A binder at this site has to cover exposed nonpolar side chains while also accommodating the acidic and basic residues around them. The target is NADPH-dependent 7-cyano-7-deazaguanine reductase from unclassified Elusimicrobiota, and its partner is a 64-residue minibinder. All structures and binding changes here are computed predictions, not experimental observations.

Target sequence: MTNDEKSKLSRKGLDVRLPEMDVFPNLFPGYRVTLSVPEYTSLCPKTGQPDFGTLTLAYVPGRWCVELKSFKLYIHAYRNVGISYENAVNRVLRDFVRACRPKWACLKGEFTPRGGIRSVVEAESGRRPKGFTRRSEVL

Starting binder: QVYTPAEREVADRVKDEQRRRAEEAGIELSEDELPQPRHARAMLRALGGDPQLAEQALLEMLPQ

Predicted structure:
């Protein structure tokens, strides 16, 4: 594979047009939302074969919460996208942050093994809330 | 995804006002901090489609 082909492959999937996520106003401070997507599917950028995984998104809302049906449709669109695990996790987090503007967000992708290797990719945006205290941490 | 003229206009009016306030305060704003049509849609839906209420609510939610 030439250097030019490697460069194009490394960016695959980052700019494909996808459905937009909708949001709604958040009315409460001081809580965290966790969303699990156990049926993530995208295409291997080299072979076009399907890749599978589970995405787990955790965020502390700022002014907005993500509307779940639109989030599902956004994630589902990846089934037609050639994209690496690394690019997928980072793109999903980037697009989520642009739409939802959370105080903090973290996305973990856990992908089914290939060639005996299981990949886990984690990305984080924002600062973990300082002073945010769960009941167990106070006690 | 297609946004209505009202959704675009609400976002644009809030952007213009926020830029004006930032200039008066000597503050730099990035485009990432300005409301987009998706945020105007969300606020219009929450407030019964009233563009003046949605504009006011968006201005009250943004950094100021």

Each candidate makes swaps in the template, the best binder so far, and is compared with it.

## Position 42

What does A to F at position 42 do? The swap is predicted to be strongly deleterious. In the binder's second helix, A42 rests against target V23 and W64. With phenylalanine, no reliable binding pose emerges, suggesting that the ring lacks room.

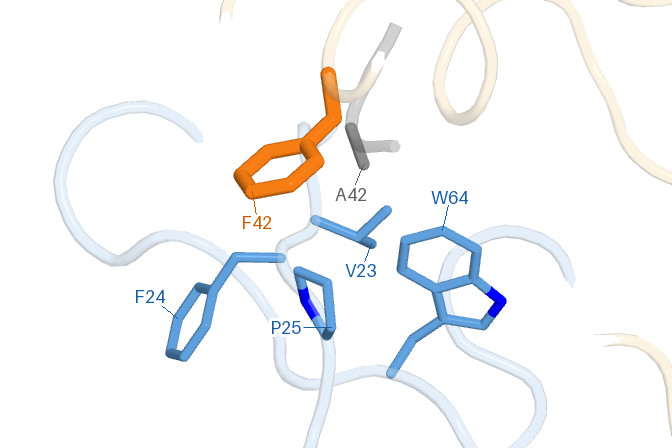
A to F at position 42 (old side chain gray, new orange), beside target V23, F24, P25 and W64 (blue). The close-ups each come from a single predicted structure, whose polar contacts are dashed; only those that persist from model to model count as bonds in the text.

## Position 33

Does reversing a charge, E to K at position 33, matter? The predicted effect is neutral, so the template stays. Either loop residue hydrogen-bonds to target R101 through its backbone, which may explain the indifference to charge.

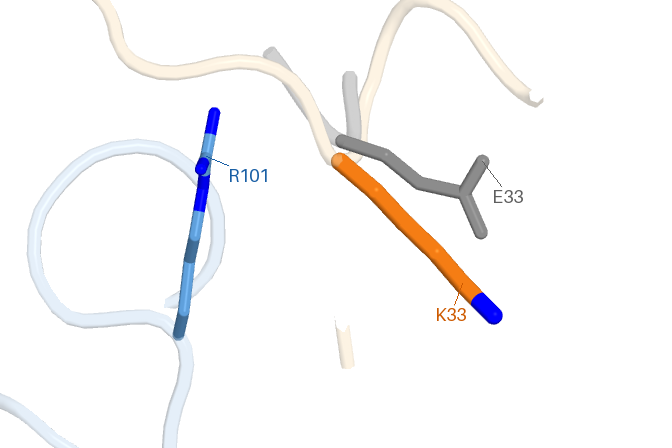
E to K at position 33, with target R101.

## Positions 35, 38 and 42

How do P to E at position 35, R to V at 38 and A to L at 42 fare? Together they are predicted to be strongly deleterious. In helix 2, binder R38 forms a salt bridge with target E20, hydrogen-bonds to the M21 backbone and touches A99. Valine cannot supply those polar contacts, and leucine may crowd position 42, but the candidate cannot be placed reliably enough to tell.

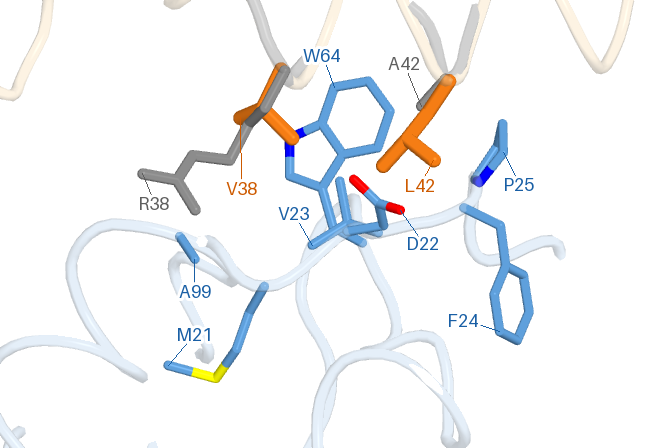
A to L at position 42 and R to V at 38, overlaid on the earlier pose near target M21, V23, W64 and A99.

## Position 35

What about P to L at position 35? This is predicted to be beneficial, and the candidate becomes the template. Both residues only graze target R101, so their contacts do not explain the gain. Removing proline may let the loop relax.

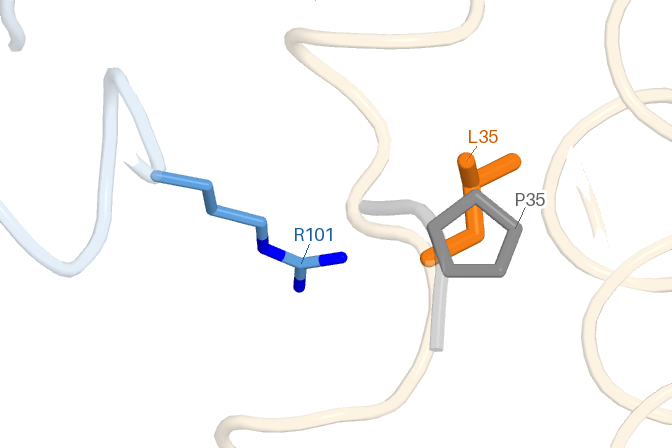
P to L at position 35, with target R101.

## Position 38

What follows from R to H at position 38? The prediction is deleterious. Histidine touches target E20, V23 and A99 and hydrogen-bonds to the A99 backbone, while binder R41 gains a salt bridge to target E20. These apparently fail to compensate for losing arginine and its bond to the target's M21 backbone.

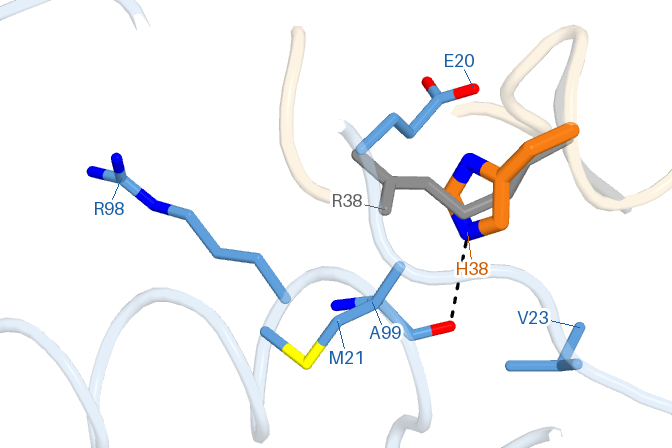
R to H at position 38, among target E20, M21, V23, R98 and A99.

## Position 46

Does A to V at position 46 change anything? It is predicted to be neutral and is not kept. Both side chains reach from helix 2 to target P25, and the extra methyl groups find no new partner.

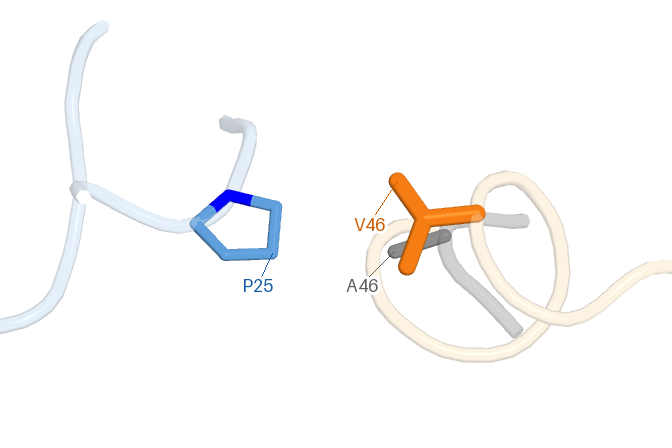
A to V at position 46, with target P25.

## Positions 1, 36 and 46

What if Q to S at position 1 and Q to E at 36 accompany A to V at 46? The combination is predicted to be beneficial, and all three enter the template. Binder Q36 merely brushes target R101, whereas E36 forms salt bridges from the loop to R98 and R101. Positions 1 and 46 still touch target E20 and P25, respectively. Charge pairing is the likeliest explanation, although no candidate isolates it.

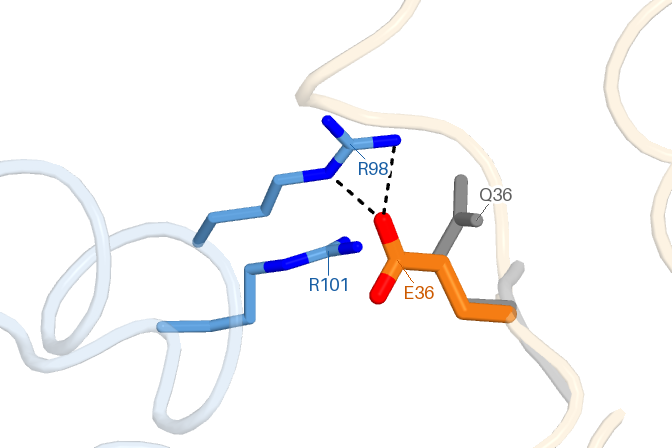
Q to E at position 36, with target R98 and R101.

## Positions 3, 33 and 34

How do the loops take Y to N at position 3, E to Q at 33 and L to E at 34? These swaps are predicted to be deleterious. Tyrosine lies against target E20 and hydrogen-bonds to it, while the shorter asparagine hardly reaches. Positions 33 and 34 keep their backbone bonds to target R101, but binder E36 loses its salt bridge there. Either loss could contribute.

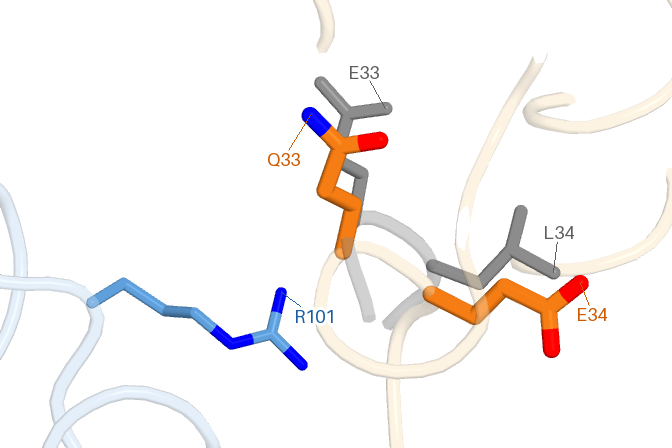
E to Q at position 33 and L to E at 34, with target R101.

## Position 38

What does R to K at position 38 bring? A strongly deleterious effect is predicted. Lysine keeps the charge and the contact with target A99 but loses the hydrogen bond to the M21 backbone. Arginine's flat guanidinium group seems to offer a bonding geometry that charge alone cannot replace.

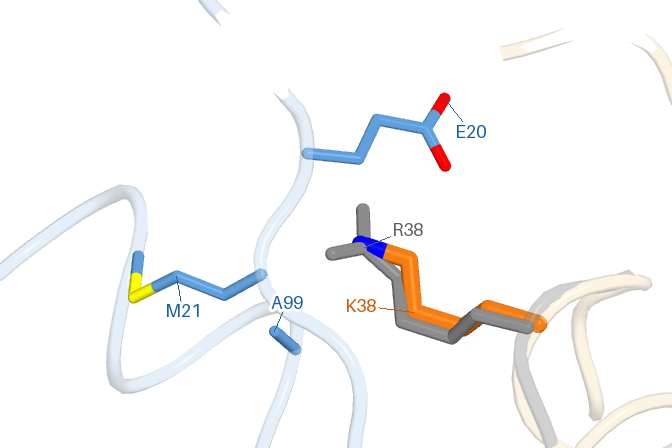
R to K at position 38, with target E20, M21 and A99.

## Positions 32, 36 and 38

And D to E at position 32, E to D at 36 and R to Y at 38? This candidate is predicted to be strongly deleterious. Tyrosine retains the bond to target M21, but the shorter D36 loses target R98, and binder positions 32 to 34 lose their backbone bonds to target R101. Preserving the M21 bond is evidently insufficient in this combination.

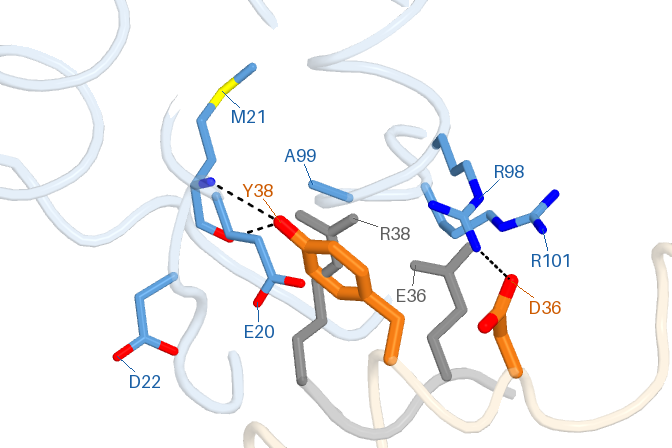
R to Y at position 38 and E to D at 36, near target E20, M21, R98, A99 and R101.

## Positions 36, 38 and 42

What comes of E to N at position 36, R to K at 38 and A to S at 42? The set is predicted to be strongly deleterious. No dependable pose results, so blame cannot be assigned. Asparagine removes the charge facing target R98 and R101, serine puts a hydroxyl by target V23 and W64, and the lysine is already unfavorable alone.

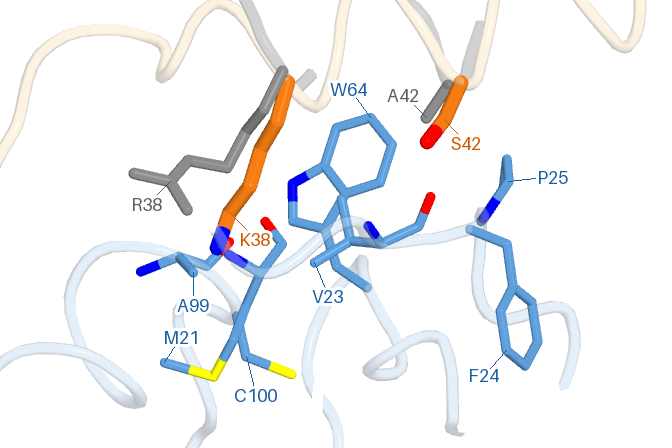
R to K at position 38 and A to S at 42, overlaid on the earlier pose near target M21, V23, W64 and A99.

## Position 61

How does helix 3 respond to M to I at position 61? The swap is predicted to be neutral, leaving the template unchanged. Isoleucine still contacts target R63 and W64. The backbone bond to R63 disappears, as does binder E36's salt bridge to target R101, at no evident cost.

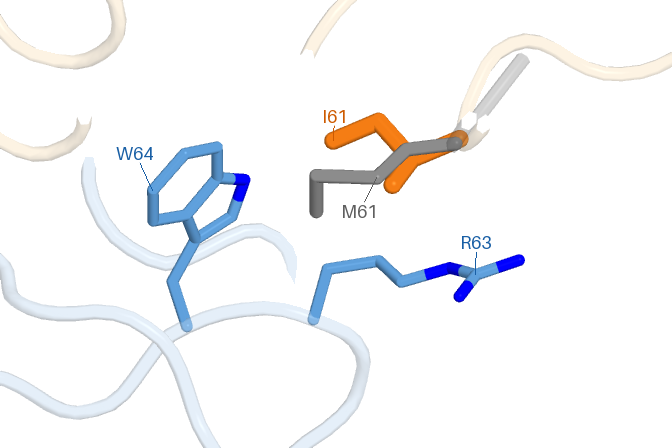
M to I at position 61, with target R63 and W64.

## Positions 3, 38 and 41

What happens with Y to E at position 3, R to M at 38 and R to K at 41? The predicted result is strongly deleterious. Position 3 lets go of target E20, methionine loses the bond to target M21, and K41 fails to keep arginine's salt bridge to target D22. Losing polar contacts along this acidic stretch probably outweighs the contacts gained nearby.

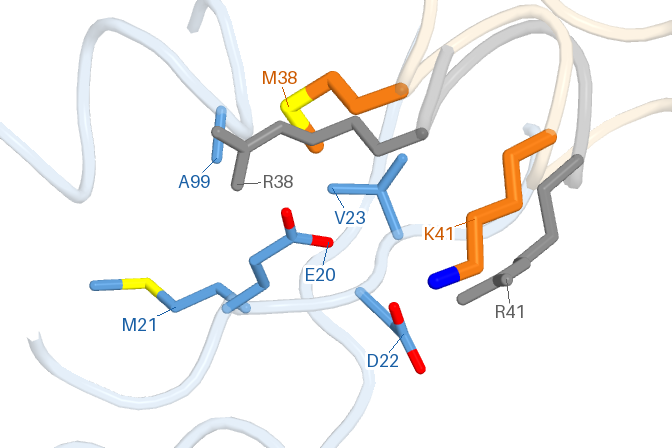
R to M at position 38 and R to K at 41, with target E20, M21, D22, V23 and A99.

## Position 58

What is the effect of L to Y at position 58? It is predicted to be strongly deleterious. This helix 3 position still touches target W64, but binder M61 no longer does. The larger ring may displace its neighbor from the tryptophan.

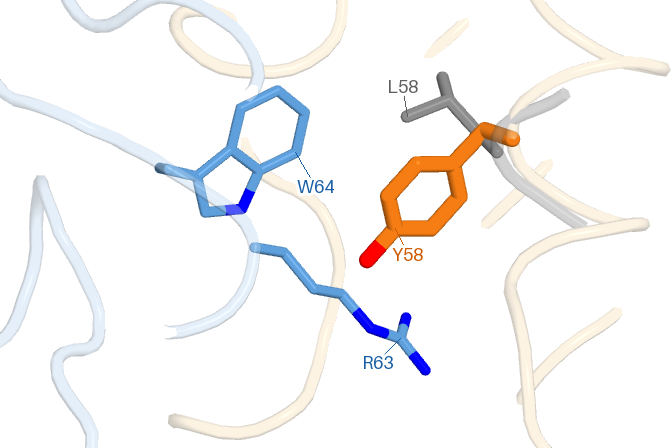
L to Y at position 58, with target R63 and W64.

## Positions 33, 38 and 42

Where do E to R at position 33, R to L at 38 and A to M at 42 lead? They are predicted to be strongly deleterious. The binder has no convincing placement. Plausibly, leucine forfeits the hydrogen bond to target M21 while methionine overfills the space by target V23 and W64.

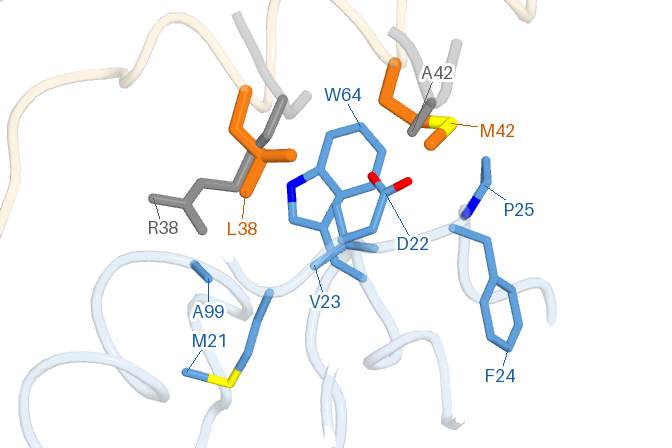
A to M at position 42 and R to L at 38, overlaid on the earlier pose near target M21, V23, W64 and A99.

## Position 63

Does P to S at position 63 make a difference? It is predicted to be beneficial and is carried forward. Proline scarcely meets target R63, serine has no lasting target contact, and binder M43 leaves target W64. These changes do not explain the gain, though the end of helix 3 may settle better without proline.

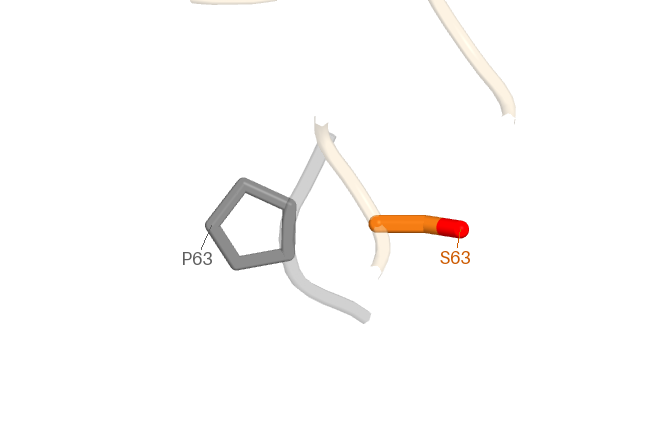
P to S at position 63, with the old binder overlaid on the new pose.

## Position 61

How does M to I at position 61 fare on this template? Here it is predicted to be deleterious. Isoleucine keeps the backbone bond and packing with target R63 but loses W64, which binder M43 regains. Flexible methionine may reach the tryptophan where branched isoleucine now cannot, so a swap's effect can depend on its background.

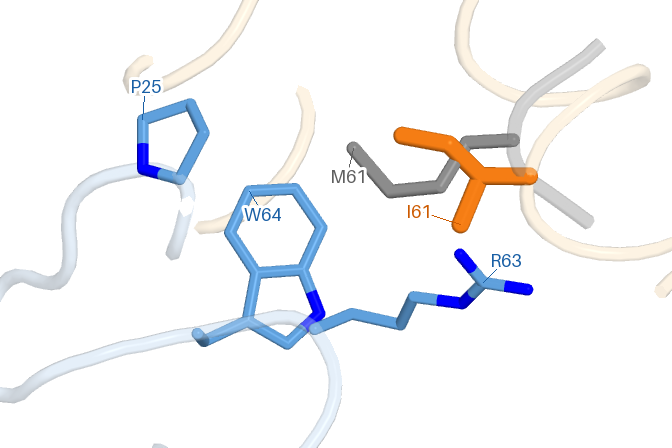
M to I at position 61, with target P25, R63 and W64.

## Positions 34, 45 and 62

What of L to F at position 34, R to Q at 45 and L to R at 62? The trio is predicted to be strongly deleterious. Binder F34 keeps the backbone bond to target R101, but Q45 gives up a salt bridge to target D22. Position 62, formerly just skimming target R63, now brings positive charge near R101. Binder R38 also loses the salt bridge to target E20 that it makes in this template. Poorer charge matching is a likely cause.

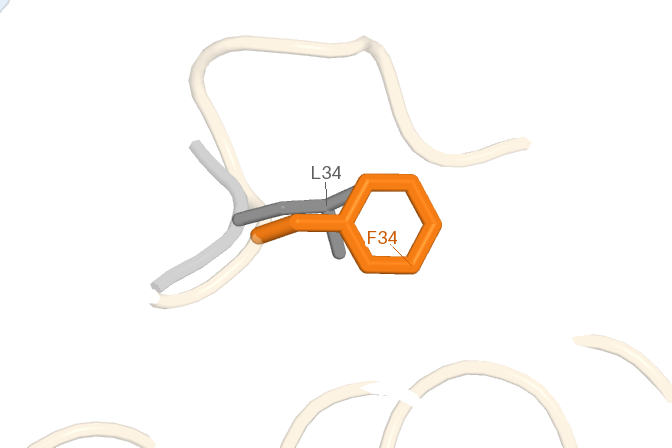
L to F at position 34, with no target residue near enough to draw.

## What this target wants

The best design carries Q to S at position 1, P to L at 35, Q to E at 36, A to V at 46 and P to S at 63. It is predicted to bind far better than the start, with a confidently modelled interface.

Final binder: SVYTPAEREVADRVKDEQRRRAEEAGIELSEDELLEPRHARAMLRVLGGDPQLAEQALLEMLSQ

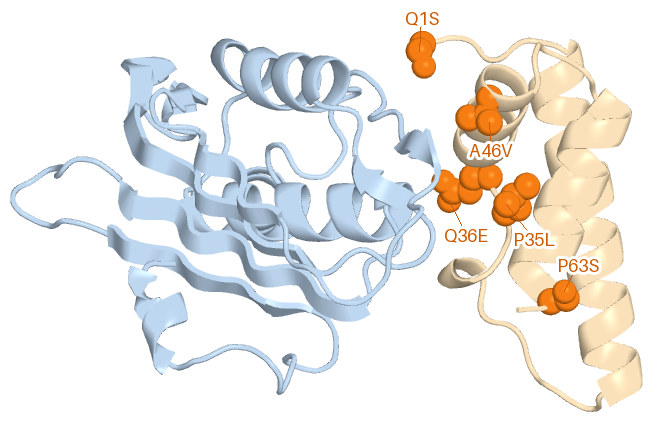
The final complex, with the target pale blue, the binder pale orange and side chains that differ from the start as orange spheres.

The predictions favor a closely fitted nonpolar center: small A42 against target V23 and W64, aliphatic L58 and flexible M61 on W64, and alanine or valine at 46 on target P25. Binder H39, never swapped, also contacts target W64 and the A99 backbone.

Around that center, they favor matched charges and hydrogen bonds. Binder R38 engages target E20 and the M21 backbone, R41 and R45 pair with target D22, and E36 pairs with target R98 and R101. Binder Y3 covers target E20, while the backbone at 32 and 34 holds target R101. Leucine at 35 and serine at 63 are preferred to proline despite little direct contact.

The predictions argue against replacing R38, even with lysine, adding bulk at 42 or 58, or combining swaps that strip salt bridges and put positive charge beside the target's arginines.